# Nanobody edits at the Pcc1 interface

The target is transcription factor Pcc1 from Candidatus Aenigmatarchaeota archaeon.

Target sequence: MHEATLILKCSRPELVKQSLEPDIKNDETVETVLNVKNDVLEIVIKSKKLNYLKAVINSYISTVNMLEEVDKIG

Starting nanobody, numbered sequentially along the chain: QVQLQESGGGLVEAGGSLRLSCLGSGLISSFDVIGWFRQAPGKEREFVASIMSIGGGTNYADSVKGRFTISRDNAKNTVYLQMSSLKPEDTAVYYCAGASADGPAVWGQGTQVTVSS

The two are predicted to dock like this:
């Protein structure tokens, strides 16, 4: 079992969590938990396969980046 | 860099349906996530829906959940937004965007959707 914890400083971490949380599935392949602490979004990802963990990490980083760009564009 | 082009916008009556397309100039699978956003006059651009390349996971804004469906057709290199039960409040310019961990998001130029009552 491989695990990664992403610590992302976001301008609106509660909004980002709400955008991601409803569609997160925990299954035998991937487990994901989102927490907000102060101005930080914490994403804990567990997977049995390291290459799948890498892909899921990149997907969450890219999603957060996209959502943060919306805030900048206004 | 892959460019994105939206199409399928237009005028539709309330309660109607419309399908938007987002076509990439190169492989859209190179993005980690592709999403739809919209901007009504005088409002901020807002998230509508997204689809991840790995696993095909989808997310929707609460305001469209149950009415809109995002999908991807890799053979056509296109992401779709199927819009149903349209309301006048859905009137906006709809933008397609793609993002990866390696750089800024790529945005299309937008397609107008107008829902008349």
């Amino acid at each position: 079992m491989h695990e990664a914890t992403l610590i992302l400083k976001c301008s609106r971490p509660e909004l980002v969590k709400q955008s991601l949380e409803p569609d997160i599935k925990n299954d035998e392949t991937v487990e994901t938990v989102l927490n907000v602490k102060n101005d930080v979004l914490e994403i804990v990802i567990k997977s049995k396969k390291l290459n799948y963990l890498k892909a899921v990490i990149n997907s969450y980083i890219s999603t957060v980046n996209m959502l943060e760009e919306v805030d900048k564009i206004g | 860099q892959v460019q994105l082009q939206e199409s399928g916008g237009g005028l539709v009556e309330a309660g109607g349906s419309l399908r938007l397309s987002c076509l990439g100039s190169g492989l859209i699978s190179s993005f980690d996530v592709i999403g739809w956003f919209r901007q009504a006059p005088g409002k901020e651009r807002e998230f509508v829906a997204s689809i991840m390349s790995i696993g095909g996971g989808t997310n929707y804004a609460d305001s469209v959940k149950g009415r809109f469906t995002i999908s991807r057709d890799n053979a056509k290199n296109t992401v779709y937004l199927q819009m149903s039960s349209l309301k006048p409040e859905d009137t906006a310019v709809y933008y397609c965007a793609g993002a990866s961990a390696d750089g800024p998001a790529v945005w299309g130029q937008g397609t107008q959707v107008t829902v008349s009552s």

All structures and effects here are computed predictions, and none has been confirmed by experiment.

## The CDR2 and CDR3 contacts

Design 1, p.Ile54Val+p.Asn59Leu+p.Pro104Ala, leaves predicted affinity about the same, so the starting nanobody remains the working design. In CDR2, the shorter Val54 keeps target Ala55 but no longer reaches target Tyr52, while Leu59 meets target Leu20 and Asp23 just as asparagine does. Position 104 in CDR3 only grazes the target with either side chain.

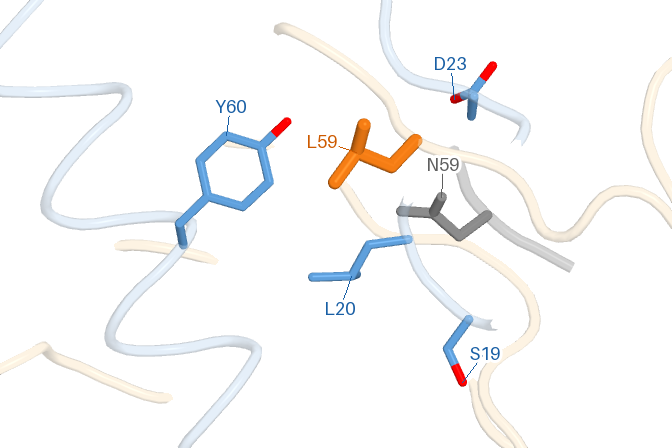
The edit p.Asn59Leu is shown near target Ser19, Leu20, Asp23 and Tyr60, with the old side chain gray, the new one orange and target residues blue. Here and below, any dashes link polar atoms that lie close in one sampled model; the description keeps to bonds found in a majority of the models.

Design 2, p.Ala105Leu, is predicted to be harmless but no improvement, and is not kept. In CDR3, Ala105 makes a backbone hydrogen bond to target Glu69, whereas leucine lies against target Asn65, Met66 and Glu69. Binder Trp107 also loses its hydrogen bond to Glu69, so the added packing may simply offset the lost bonds.

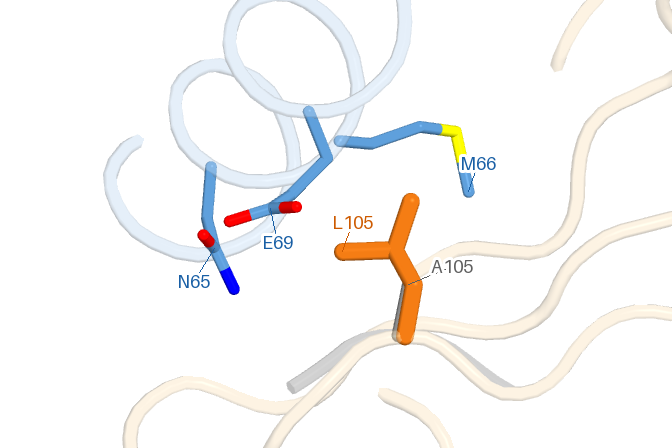
The edit p.Ala105Leu is shown with target Asn65, Met66 and Glu69.

Design 3, p.Met52Phe+p.Asn59Tyr, is expected to enhance affinity and becomes the working design. Binder Phe52 covers target Ser59 and Tyr60 as methionine does, but with a flat, rigid ring. Binder Tyr59 keeps target Leu20, trades Asp23 for Pro22 and hydrogen-bonds to target Tyr60. Aromatic rings plausibly suit this partly nonpolar patch, although this comparison cannot divide the credit between them.

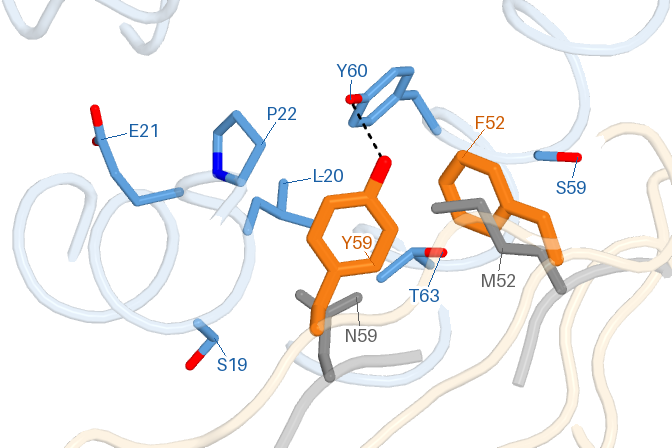
The edits p.Met52Phe and p.Asn59Tyr are shown with target residues including Leu20, Pro22, Ser59 and Tyr60.

## The surface around target Met66 and Glu69

Design 4, p.Ala105Val, has a neutral predicted effect and is set aside. Like leucine, valine exchanges the backbone hydrogen bond to target Glu69 for contact with Asn65, Met66 and Glu69. The site appears to accept a modest aliphatic side chain without rewarding it.

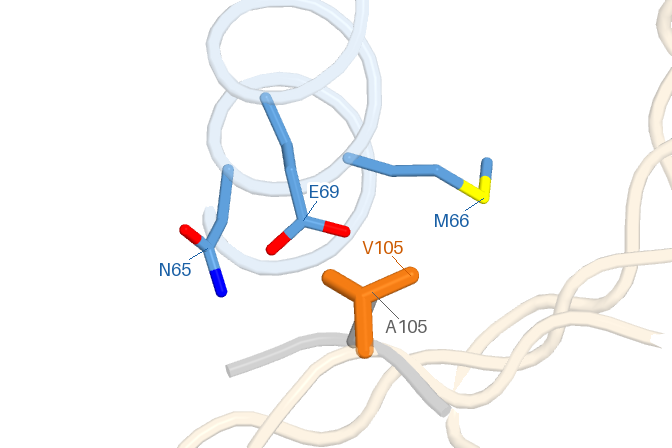
The edit p.Ala105Val is shown with target Asn65, Met66 and Glu69.

Design 5, p.Ala105Arg, is computed to be strongly unfavorable and is dropped. The nanobody can no longer be placed reliably, so no new contacts can be described. Arginine might seem a natural partner for target Glu69, but a long, charged side chain may fit poorly beside target Met66.

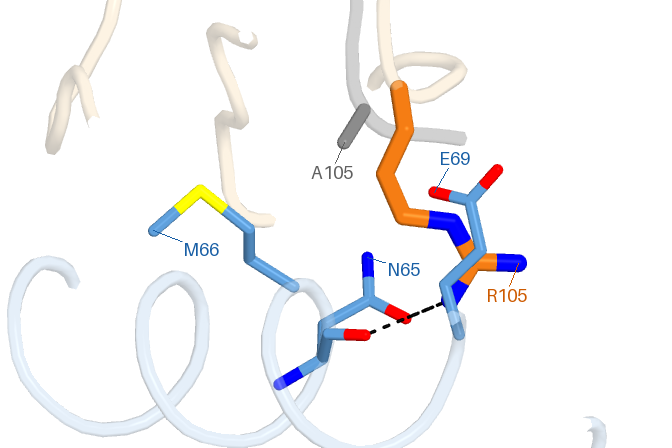
The edit p.Ala105Arg is shown with target Asn65, Met66 and Glu69.

## The helix bearing target Tyr52, Ser59 and Tyr60

Design 6, p.Phe52Ala+p.Pro104Asn, is expected to reduce affinity and is not kept. Its placement on the target is uncertain. Alanine removes the ring covering target Ser59 and Tyr60, a likelier cause than the edit at peripheral position 104, although the two are not separated.

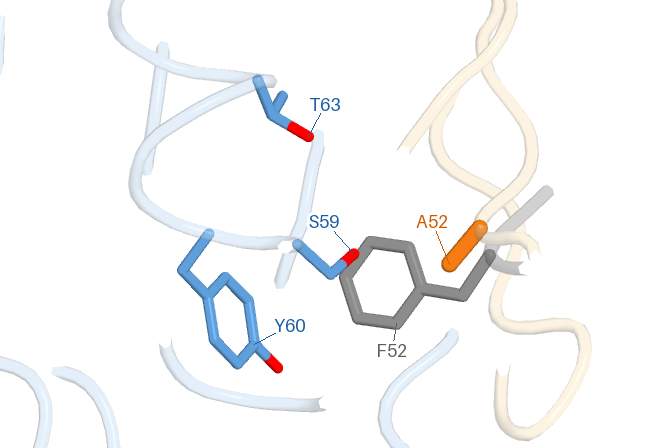
The edit p.Phe52Ala is shown with target Ser59, Tyr60 and Thr63.

For design 7, p.Phe52Tyr+p.Gly103Arg, predicted affinity is lower, and design 3 stays in place. Again no dependable pose emerges. Tyrosine adds a hydroxyl to the ring facing target Ser59 and Tyr60, while arginine replaces a flexible CDR3 glycine that only brushes target Asn65. Either could disturb the fit.

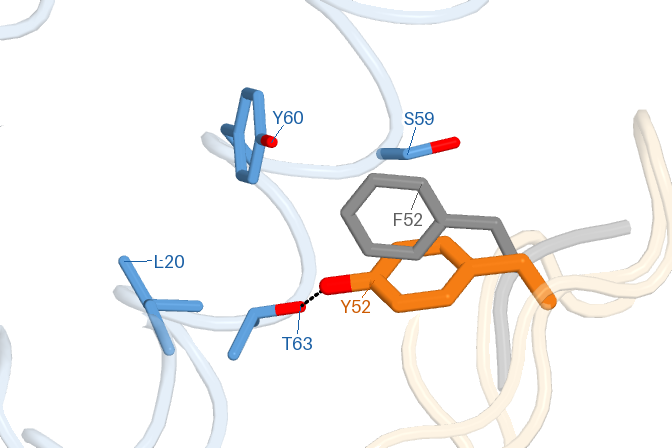
The edit p.Phe52Tyr is shown with target Leu20, Ser59, Tyr60 and Thr63.

Design 8, p.Gly55Asp, is expected to enhance affinity greatly and becomes the working design. Gly55 in CDR2 hardly reaches target Tyr52, whereas aspartate rests against it and forms a hydrogen bond, as suits a carboxylate beside a tyrosine hydroxyl. Binder Phe52 gains target Val56, and binder Tyr59 and the backbone of binder Tyr60 engage target Asp23. Hydrogen bonds from binder Asp32 to target Ser59 and from binder Tyr59 to target Tyr60 are lost. The new anchor seems to reseat the whole loop.

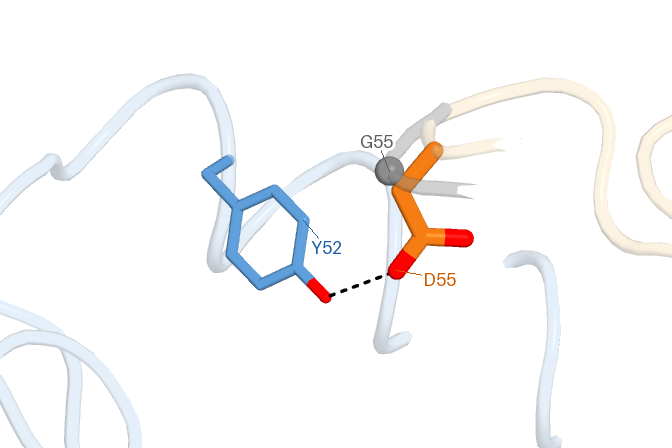
The edit p.Gly55Asp is shown with target Tyr52.

## The three CDRs along the target helices

Design 9, p.Ser100Arg+p.Pro104Thr+p.Ala105Val, is predicted to be helpful, and all three edits enter the working design. The backbone of Arg100 keeps serine's hydrogen bond to target Ser62 and adds one to Asn65, which binder Gly103 gives up. Thr104 has no persistent contact, Val105 lies against target Asn65, Met66 and Glu69, and binder Ala101 gains target Ile61. Valine alone is neutral in design 4, so the gain may reflect a combined adjustment of CDR3.

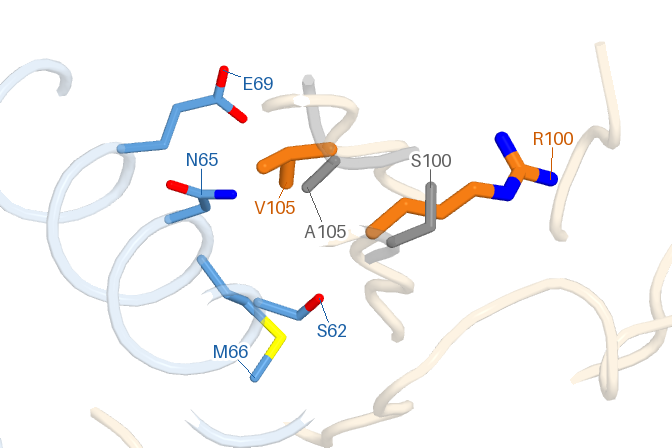
The edits p.Ser100Arg and p.Ala105Val are shown with target Ser62, Asn65, Met66 and Glu69.

In design 10, p.Tyr59Arg, the predicted effect is negative, and the edit is dropped. Arginine leaves target Asp23, stretches along Ser19 to Pro22, and hydrogen-bonds to the Leu20 backbone and target Tyr60. Framework Glu44 and Arg45 pick up target Lys72. However, binder Phe47, Phe52 and Asp55 lose their packing against target Leu67, Val56 and Tyr52, respectively. The new contacts appear to cost more valuable ones.

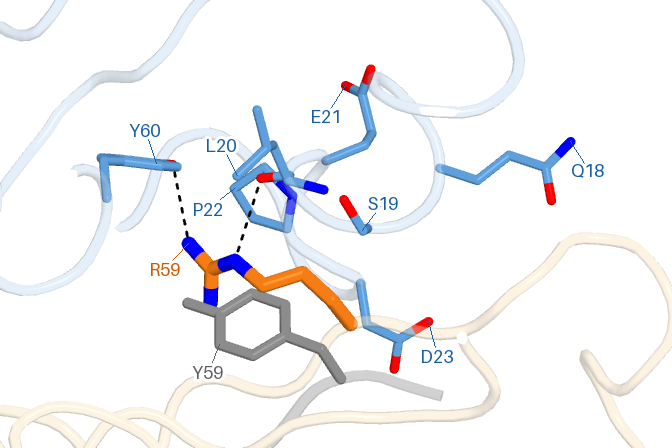
The edit p.Tyr59Arg is shown with target residues including Ser19, Leu20, Pro22, Asp23 and Tyr60.

Design 11, p.Asp32Leu+p.Val105Ile, has much lower predicted affinity and is discarded. In CDR1, Asp32 touches target Asn58 and hydrogen-bonds to Ser62, whereas leucine touches Asn58 and Ser59 and cannot make that bond. Ile105 keeps valine's contacts, which casts suspicion on position 32 without isolating it. Binder Asp55 also loses target Tyr52, and binder Phe52 loses Val56.

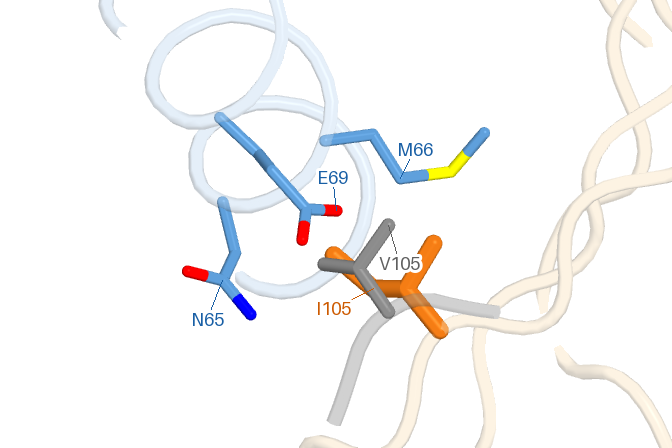
The edit p.Val105Ile is shown with target Asn65, Met66 and Glu69.

Design 12, p.Tyr59Trp, is computed to be strongly unfavorable and is not kept. Tryptophan still meets target Leu20 and Asp23, but framework Lys65 loses its salt bridge to Asp23 and binder Phe52 loses target Val56. The larger ring may displace its neighbors, so aromatic character alone seems insufficient here.

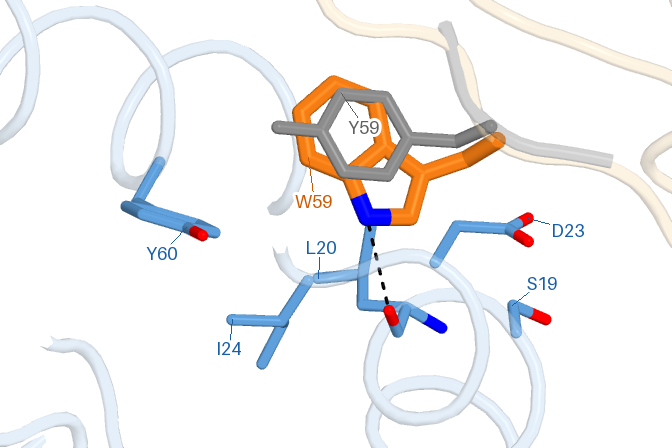
The edit p.Tyr59Trp is shown with target Ser19, Leu20, Asp23, Ile24 and Tyr60.

Design 13, p.Gly35Ser+p.Phe52Ile, is expected to reduce affinity sharply and is discarded. Ser35 in CDR1 meets target Met66 more fully than glycine does, but Ile52 retains only target Ser59, giving up Val56 and Tyr60. Binder Asp55 also leaves target Tyr52, and Phe47 leaves target Leu67. A branched side chain may not span the ring's patch, though the serine could contribute too.

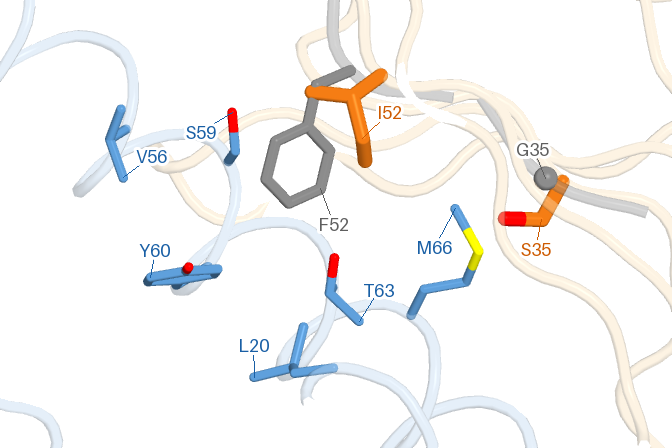
The edits p.Gly35Ser and p.Phe52Ile are shown with target residues including Val56, Ser59, Tyr60 and Met66.

Design 14, p.Phe52Met, is predicted to be very harmful, so phenylalanine stays. Restoring the starting methionine keeps target Ser59 and Tyr60 but loses Val56, and binder Asp55 no longer rests against target Tyr52. This single edit shows that Phe52 matters in the working design, probably because its broad ring fills the patch and steadies CDR2.

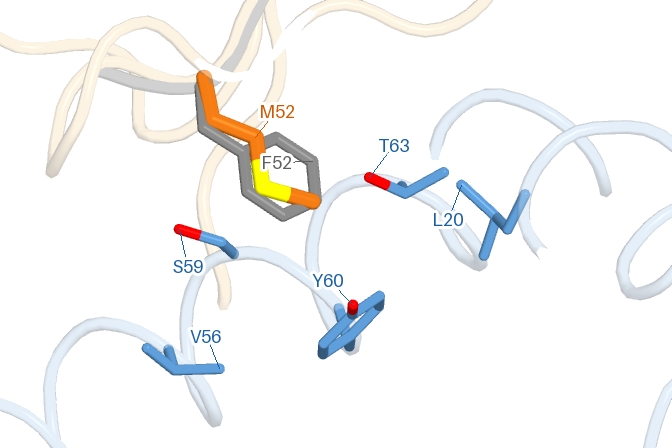
The edit p.Phe52Met is shown with target Leu20, Val56, Ser59, Tyr60 and Thr63.

For design 15, p.Asp32Asn+p.Tyr59Asn, predicted affinity is far lower, and neither edit is kept. Asn32 preserves aspartate's contacts, including the hydrogen bond to target Ser62, while Asn59 keeps target Asp23 but loses Leu20. Binder Lys65, Phe52 and Arg100 lose their links to target Asp23, Val56 and Ser62, respectively. The missing ring is the more visible cause, but the lost charge at position 32 may also count.

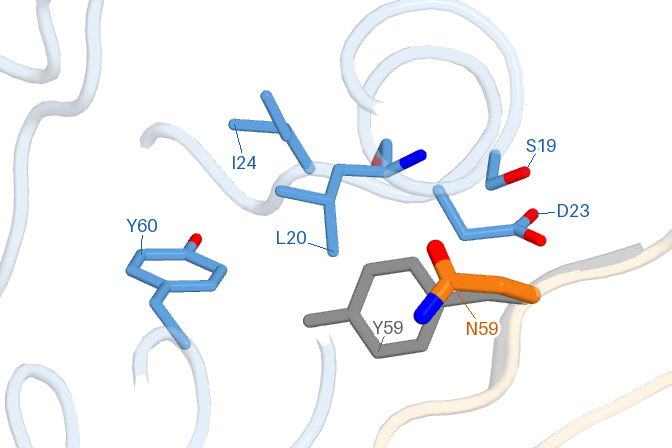
The edit p.Tyr59Asn is shown with target Ser19, Leu20, Asp23, Ile24 and Tyr60.

Design 16, p.Val33Ser+p.Asp55Ile, has a strongly negative predicted effect and is dropped. Ser33 in CDR1 exchanges valine's packing against target Ser62 and Met66 for hydrogen bonds to Ser62 and Thr63, and binder Asp32 loses Ser62. Ile55 touches target Tyr52 and Val56 but cannot hydrogen-bond to the tyrosine. One edit makes a nonpolar contact polar and the other does the reverse, and either could be costly.

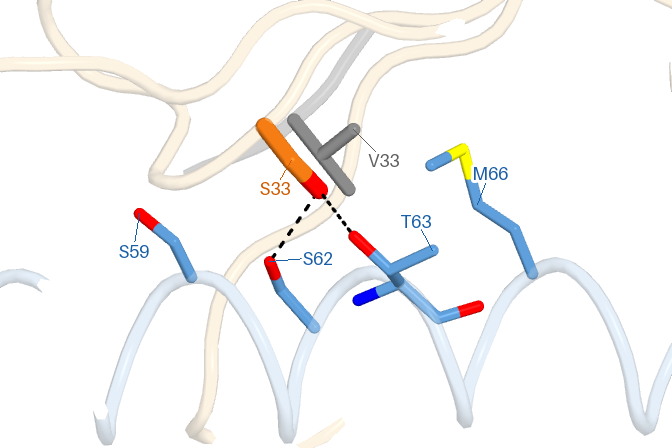
The edit p.Val33Ser is shown with target Ser59, Ser62, Thr63 and Met66.

Design 17, p.Gly35Leu+p.Phe52Tyr+p.Val105Leu, is computed to be highly unfavorable and is discarded. No reliable pose is available to explain the result. Leucine at 105 is tolerated in design 2, which points toward crowding of target Met66 by Leu35 or toward the hydroxyl at binder position 52. That tyrosine also appears in design 7, but is never tested alone.

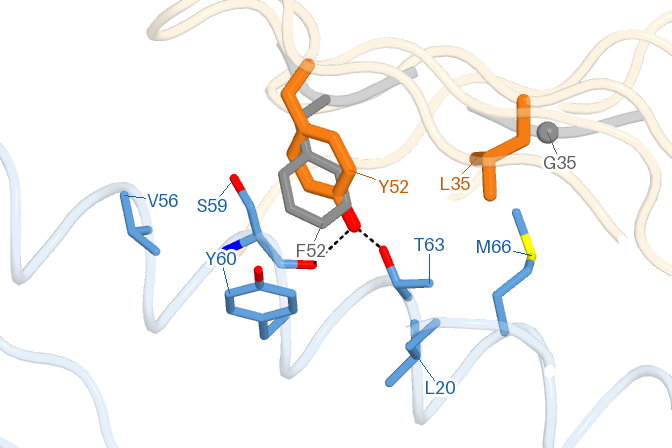
The edits p.Gly35Leu and p.Phe52Tyr are shown with target residues including Val56, Ser59, Tyr60 and Met66.

Design 18, p.Val105His, is expected to reduce affinity, so valine stays. Histidine touches and hydrogen-bonds to target Glu69 but abandons Asn65 and Met66. Binder Trp107 loses its own bond to Glu69, and binder Phe52 loses target Val56. The edit seems to swap one hydrogen bond for another while sacrificing packing.

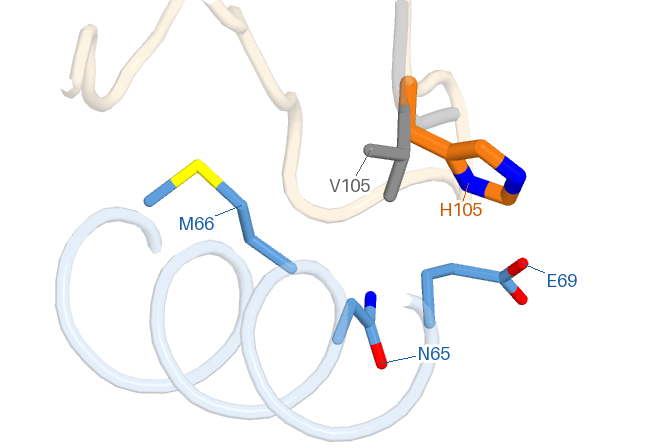
The edit p.Val105His is shown with target Asn65, Met66 and Glu69.

Design 19, p.Asp55Glu, is predicted to be very harmful and is not kept. Glutamate has the same charge as aspartate, yet scarcely contacts target Tyr52 and loses the hydrogen bond. Binder Phe52 loses target Val56, and a restored bond from binder Tyr59 to target Tyr60 does not compensate. The extra methylene probably carries the carboxylate out of position.

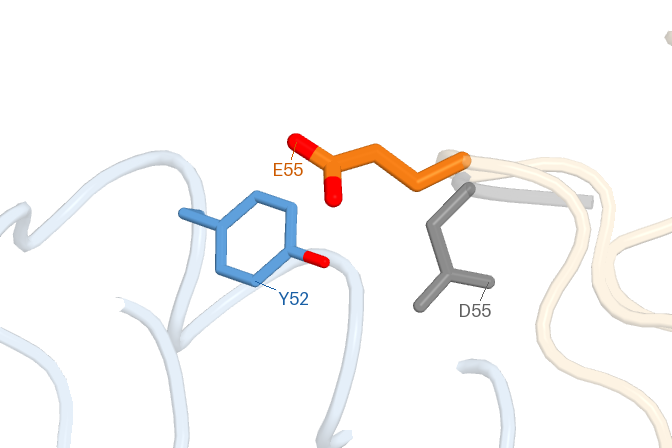
The edit p.Asp55Glu is shown with target Tyr52.

## The interface as a whole

The best overall is design 9, which differs from the start by p.Met52Phe+p.Gly55Asp+p.Asn59Tyr+p.Ser100Arg+p.Pro104Thr+p.Ala105Val. Its predicted affinity is far higher than that of the starting nanobody, and its interface is modelled with confidence.

Final sequence: QVQLQESGGGLVEAGGSLRLSCLGSGLISSFDVIGWFRQAPGKEREFVASIFSIDGGTYYADSVKGRFTISRDNAKNTVYLQMSSLKPEDTAVYYCAGARADGTVVWGQGTQVTVSS

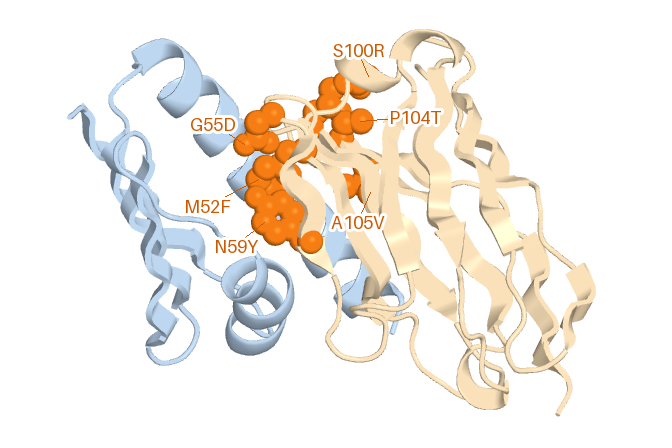
The final complex is shown with the target pale blue, the binder pale orange and side chains that differ from the start as orange spheres.

The predictions favor a closely fitted CDR2 above all. They call for a short carboxylate, Asp55, at target Tyr52, a phenylalanine at binder position 52 across target Val56, Ser59 and Tyr60, and a tyrosine at binder position 59 against target Leu20 and Asp23. Single edits support each choice. Contact between binder Phe52 and target Val56 disappears in many unfavorable designs, and may be a sign of a well-seated loop.

With less direct evidence, the predictions favor hydrogen bonding to target Ser62 from binder Asp32 and the CDR3 backbone, and nonpolar cover for target Met66 from Val33 and a modest aliphatic residue at 105. The framework, left unedited, supplies Phe37, Phe47 and Trp107 around target Met66, Leu67 and Val70, along with a salt bridge from Lys65 to target Asp23. Binder position 104 has little direct role.

The predictions disfavor glutamate at binder position 55, methionine at 52, arginine or tryptophan at 59, and arginine or histidine at 105. Enlarging Gly35 or making position 32 nonpolar also looks risky, though both are tested only in combination. On this target, matching charge or adding contacts appears to count for less than a side chain whose length and shape leave the neighboring contacts intact.